User: A loop proline, with a tyrosine right beside it, marks this site on pyrroline-5-carboxylate reductase from Harpellales. The target sequence is: MSTANISFIGGGNIAEAILSGLVKHGHDPNQIAVADPYEPQLQKLSQKYKIRLATLDNLACLNAFGSDSPCDVVIIATKPQIVSTAIKQVAELIHKYKPLIISIAAGIKIESIYGWVTKDANLESNHPIPIARLMPNTLALIGEGAGGLIANQYVSQDQKEIANYVAGQITKQFFWFGSDSDIDSVTAISGSGPAYFFYVIEAMQEAAMEMGFEKDTARKLVAQTCLGAGKMVLDSPEEVSTLRQRVTSPNGTTYAAITCMESHHVKESIKKGCYAARDRSVEISEEFGNLP

The starting minibinder, 82 residues long, is: GFKYSAKELAEKVKSMDDPEEIIALTKEGLKYAKENGKKLPGDEGNKPPNFTLLFSALYTKYYESQNDEVEDVAIAAFQYIA

How do they meet?

Advisor: The binder's third helix lies against target Pro37, Tyr38 and Leu56, while its fourth runs past target Lys79, Gln81, Ile82, Thr85 and Ala86. All structures here, and all verdicts on binding, are computed rather than measured.

User: What is your best estimate of how the binder substitutions F55I and F78S affect binding?

Advisor: They weaken it, by this estimate. Binder Phe55 rests on target Pro37, and binder Phe78 covers target Ile82, Thr85 and Ala86. Losing both rings plausibly removes nonpolar packing, though the variant cannot be placed reliably.

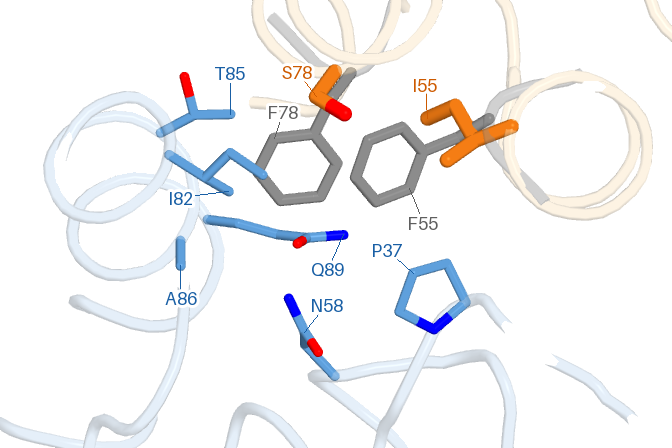
F55I and F78S near target Pro37, Ile82, Thr85 and Ala86, with old side chains gray, new ones orange and target residues blue. Throughout, dashed lines are the polar contacts of just the one model drawn; the description keeps to bonds found in a majority of the models.

User: How would you characterise the impact of S56G, Y59E and F78N on the bound state?

Advisor: It is predicted to be greatly destabilised, with no dependable pose. Binder Ser56 normally hydrogen-bonds to the backbone of target Pro37 and touches target Leu56, while binder Tyr59 lies on that proline. Glycine lacks the hydroxyl, and two rings give way to polar groups, so any of the three could contribute.

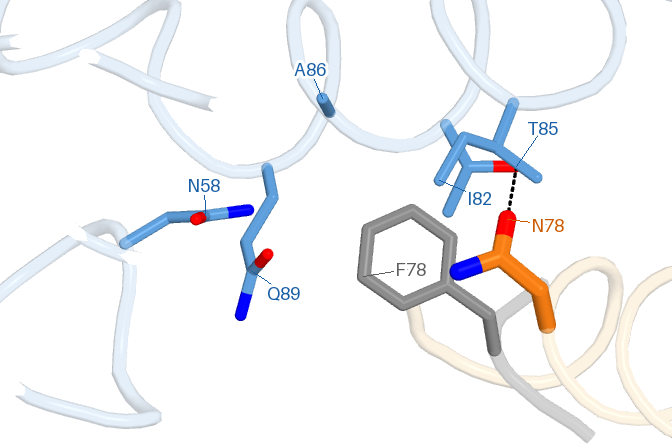
F78N near target Ile82, Thr85 and Ala86.

User: Does the S56V, F78Y variant gain or lose affinity?

Advisor: It loses much of its predicted affinity. Valine cannot supply binder Ser56's hydrogen bond, and tyrosine brings a hydroxyl toward a largely nonpolar patch. With the pose uncertain, both explanations are tentative.

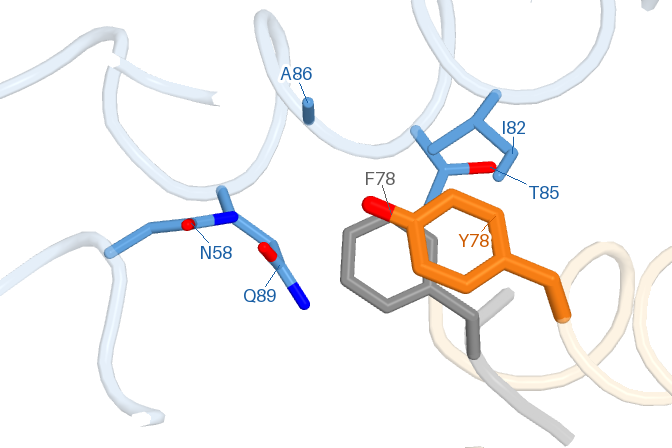
F78Y near target Asn58, Ile82 and Ala86.

User: Are Y59K and F78T likely to be harmful?

Advisor: Yes, the prediction is very unfavorable. No convincing placement emerges, perhaps because flexible lysine and small threonine cannot replace the flat rings against target Pro37 and Ile82.

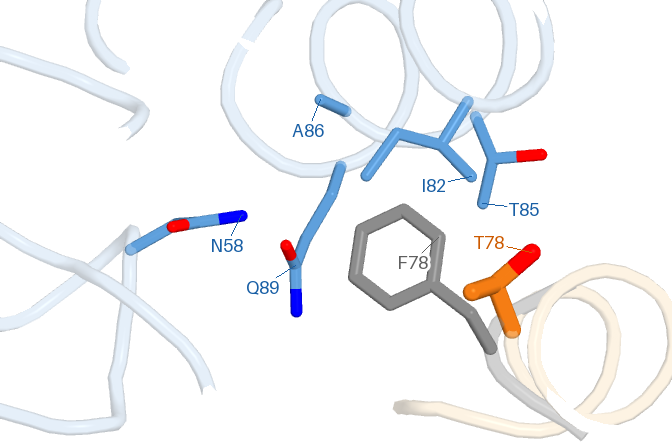
F78T near target Ile82, Thr85 and Ala86, with the variant laid onto the earlier pose.

User: What consequence do T52Y, E71N and I81K have?

Advisor: Modelled binding becomes far weaker, and the new contacts are unresolved. Binder Thr52 sits against target Leu56, binder Glu71 forms a salt bridge with target Lys79, and binder Ile81 grazes target Gln89. Tyrosine may crowd the first site, and asparagine lacks the charge for the second.

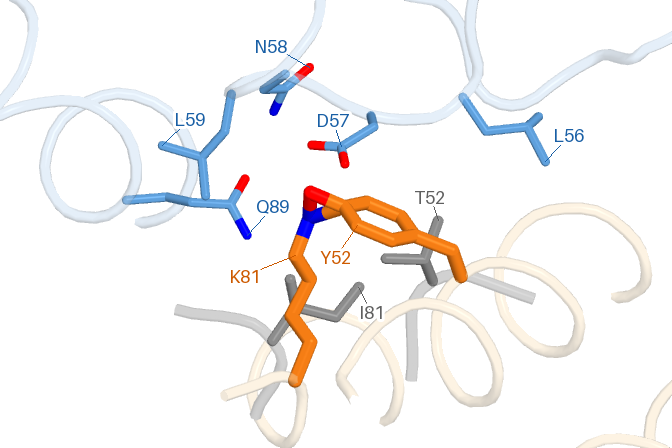
T52Y and I81K near target Leu56 and Gln89.

User: Would you estimate that P48Q and Q79N strengthen, weaken or preserve binding?

Advisor: They strengthen it, by this estimate, and become part of the running best. Binder Gln79 only brushes target Thr85, whereas the shorter asparagine hydrogen-bonds to it and to the backbone of target Gln81. That may outweigh the packing lost between binder Phe78 and target Ala86, and between binder Ala82 and target Thr85. Binder position 48 makes no lasting contact here, but could still contribute.

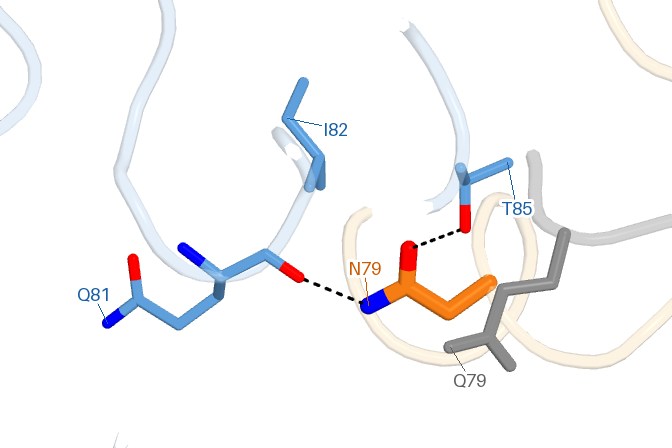
Q79N near target Gln81, Ile82 and Thr85.

User: How do S56R, T60Q and F78L affect the bound state?

Advisor: It is strongly destabilised in the prediction, and its geometry is doubtful. Arginine may be too large for binder Ser56's place, and leucine may not span target Ile82, Thr85 and Gln89 as binder Phe78 now does. Binder Thr60 has only a glancing contact with target Tyr38 to lose.

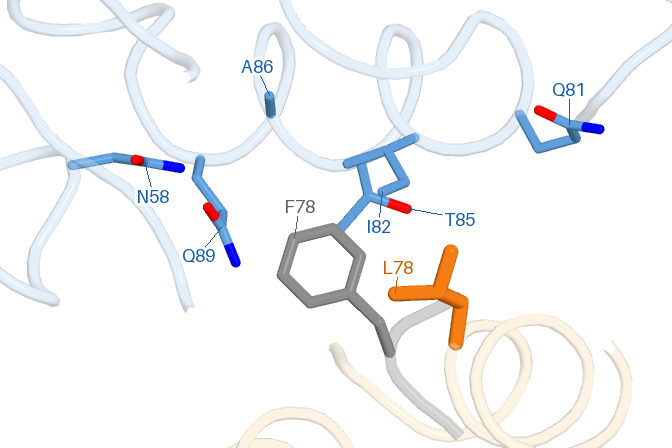
F78L near target Ile82, Thr85 and Gln89.

User: Tell me whether the P49E, F55Y, A82V variant gains or loses affinity.

Advisor: It gains predicted affinity, and all three substitutions carry forward. Binder Val82 packs against target Thr85, Lys88 and Gln89, where alanine has no stable contact. Binder Tyr55 keeps a ring on target Pro37 but leaves Ile82, and binder position 49 stays without a steady partner.

Nearby, binder Phe78 trades target Gln89 for Ala86, binder Ile81 settles on target Gln89, and binder Asn79 loses its bond to the target backbone. Valine's added surface is a plausible cause of the gain, but is not isolated.

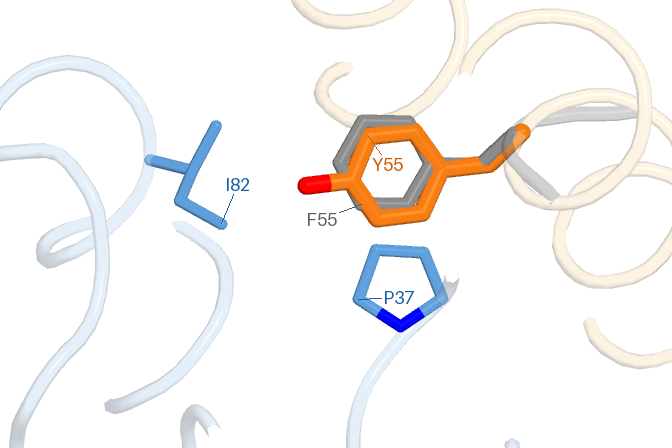
F55Y near target Pro37 and Ile82.

User: Are S56F and Y63W likely to harm binding?

Advisor: Yes, severely, according to the model, which finds no trustworthy pose. Phenylalanine replaces binder Ser56's hydrogen-bonding group with bulk, and tryptophan may fit target Tyr38 less well than binder Tyr63 does.

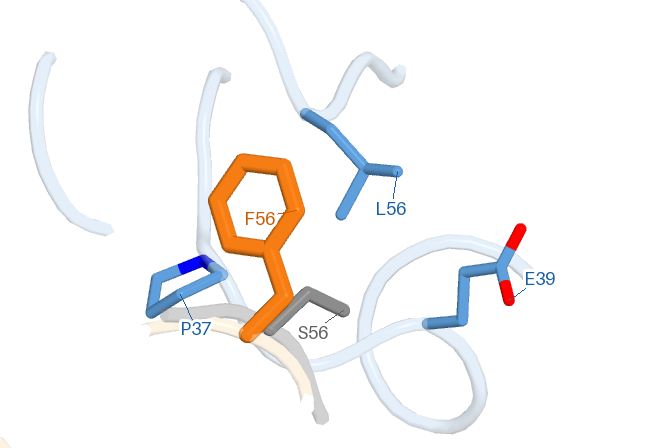
S56F near target Pro37, Glu39 and Leu56.

User: What follows from L53P, E71D and V82M?

Advisor: Computed binding becomes much weaker. Binder Pro53 loses leucine's faint contact with target Leu56 and may distort its helix. Binder Asp71 still pairs with target Lys79, but binder Met82 merely skims target Thr85 and Gln89, and binder Ile81 stops packing on the latter. New hydrogen bonds, from binder Gln48 to target Asp57 and binder Tyr59 to target Lys79, apparently do not compensate.

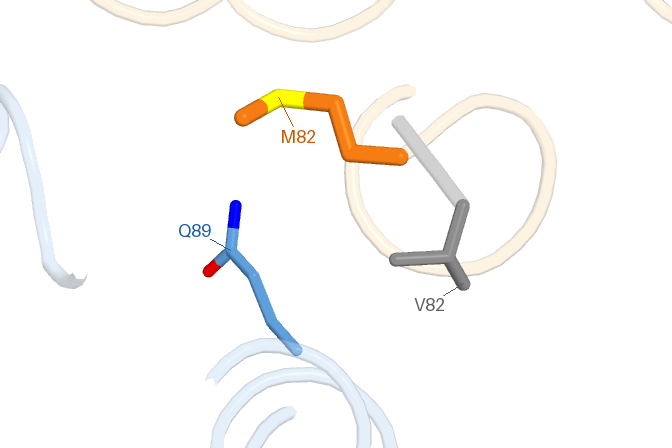
V82M near target Gln89, with the old binder laid onto the new pose.

User: What is your estimate for F78V with V82L?

Advisor: Binding weakens sharply, by this estimate. Binder Val78 holds target Ile82 and Thr85 but misses Ala86, while binder Leu82 keeps valine's partners. Binder Tyr55 picks up target Ile82, yet binder Asn79 loses its hydrogen bond to target Thr85. That loss and the missing ring may both matter.

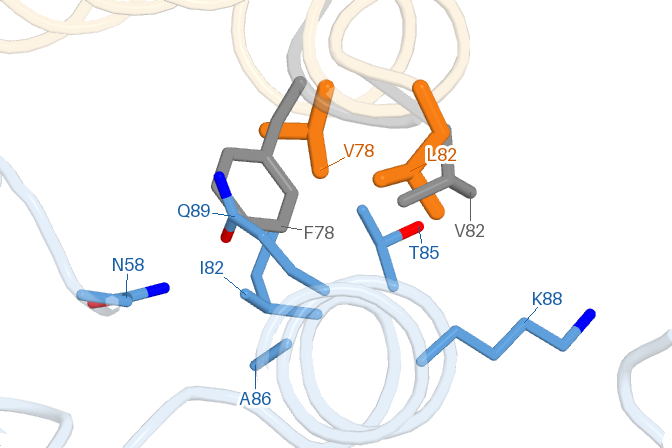
F78V and V82L near target Ile82, Thr85, Ala86, Lys88 and Gln89.

User: How would you characterise the bound state with Y55H, S56A and F78Y?

Advisor: It is predicted to be far less stable. Binder His55 stays on target Pro37, and binder Tyr78 keeps its packing while adding a hydrogen bond to target Asn58. Binder Ala56 still touches target Leu56 but cannot bond to the Pro37 backbone. That is the clearest loss, though the other substitutions may have costs too.

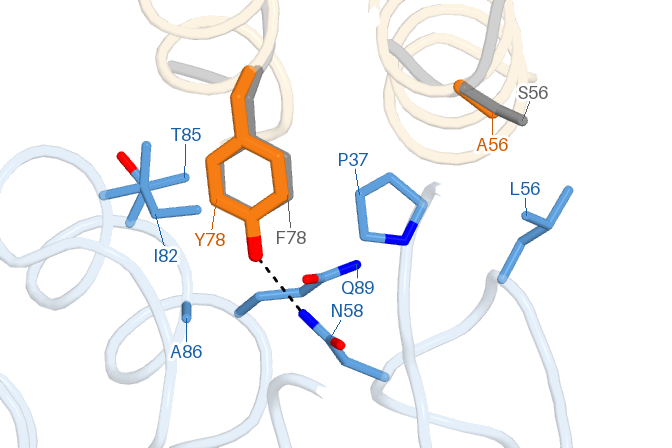
F78Y and S56A near target Pro37, Leu56, Asn58 and Ile82.

User: Does affinity rise or fall with L53M, E71Y and I75W?

Advisor: Predicted affinity falls steeply, and the pose is unreliable. Binder Tyr71 cannot form the salt bridge with target Lys79, and tryptophan may overfill binder Ile75's space against target Gln81 and Ile82. Binder Leu53 hardly reaches target Leu56, so methionine's role is unclear.

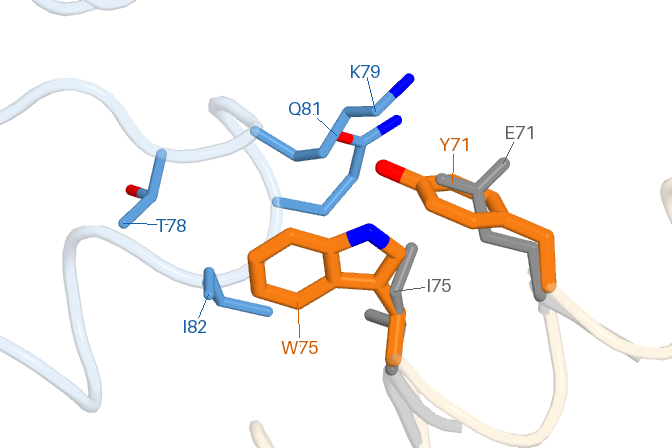
I75W and E71Y near target Lys79, Gln81 and Ile82, with the variant laid onto the earlier pose.

User: Is I75L likely to be harmful?

Advisor: No, it is predicted to be beneficial, and it joins the running best. Leucine retains isoleucine's packing on target Gln81 and Ile82 and also reaches Lys79, although binder Val82 lets go of target Lys88. The volume is the same, so the gain probably reflects better shape or leucine's greater preference for helices.

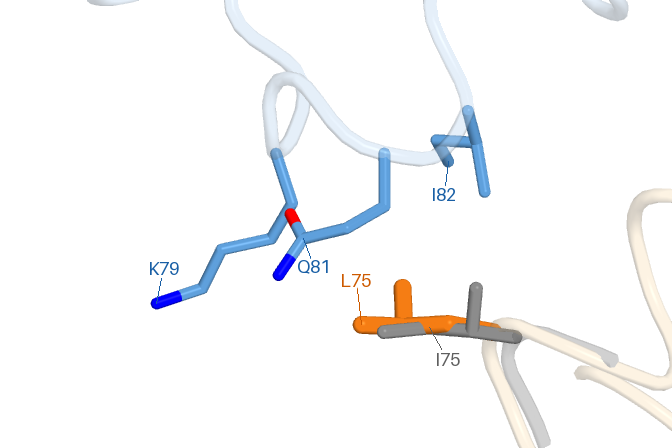
I75L near target Lys79, Gln81 and Ile82.

User: What consequence does E71D have?

Advisor: Predicted binding becomes weaker, so glutamate stays. The salt bridge with target Lys79 survives, and packing even appears between binder Tyr59 and target Tyr38, and between binder Val82 and target Lys88. The contacts do not explain the loss; aspartate's shorter reach or poorer helix propensity might.

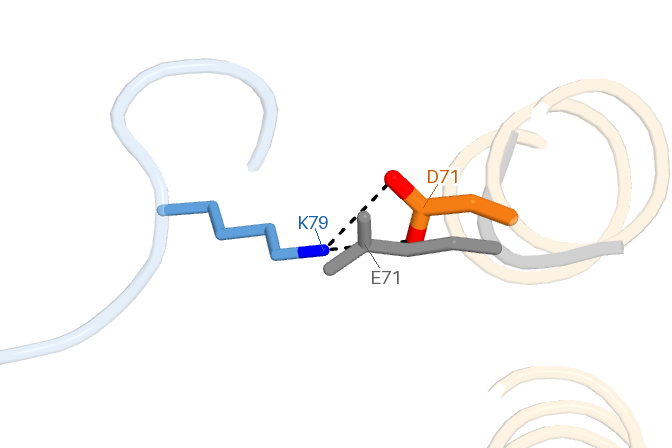
E71D near target Lys79.

User: Which design is best overall?

Advisor: The one carrying P48Q, P49E, F55Y, I75L, Q79N and A82V, which is predicted to bind far better than the start: GFKYSAKELAEKVKSMDDPEEIIALTKEGLKYAKENGKKLPGDEGNKQENFTLLYSALYTKYYESQNDEVEDVALAAFNYIV

Its interface is modelled confidently, and there binder Gln48 also hydrogen-bonds to target Gln89.

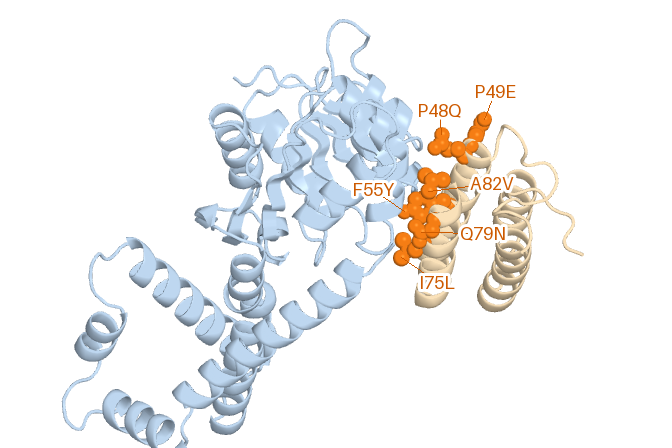
The final complex, with the target pale blue, the binder pale orange and side chains that differ from the start as orange spheres.

User: What does this target want from a binder?

Advisor: Around target Pro37, Tyr38 and Leu56, the predictions favor aromatic rings at binder positions 55, 59 and 63, threonine at 52, and a small hydrogen-bond donor, serine, at 56. Along target Lys79 to Gln89, they favor a binder with Glu71 for the salt bridge, Leu75 and Phe78 for packing, Asn79 for a hydrogen bond, and Ile81 and Val82 at the end.

They disfavor replacing binder Ser56 or Phe78, shortening or neutralising binder Glu71, and putting bulky rings at 52 or 75 or proline at 53. Only I75L and E71D are assessed alone, so the other preferences are inferred from combinations.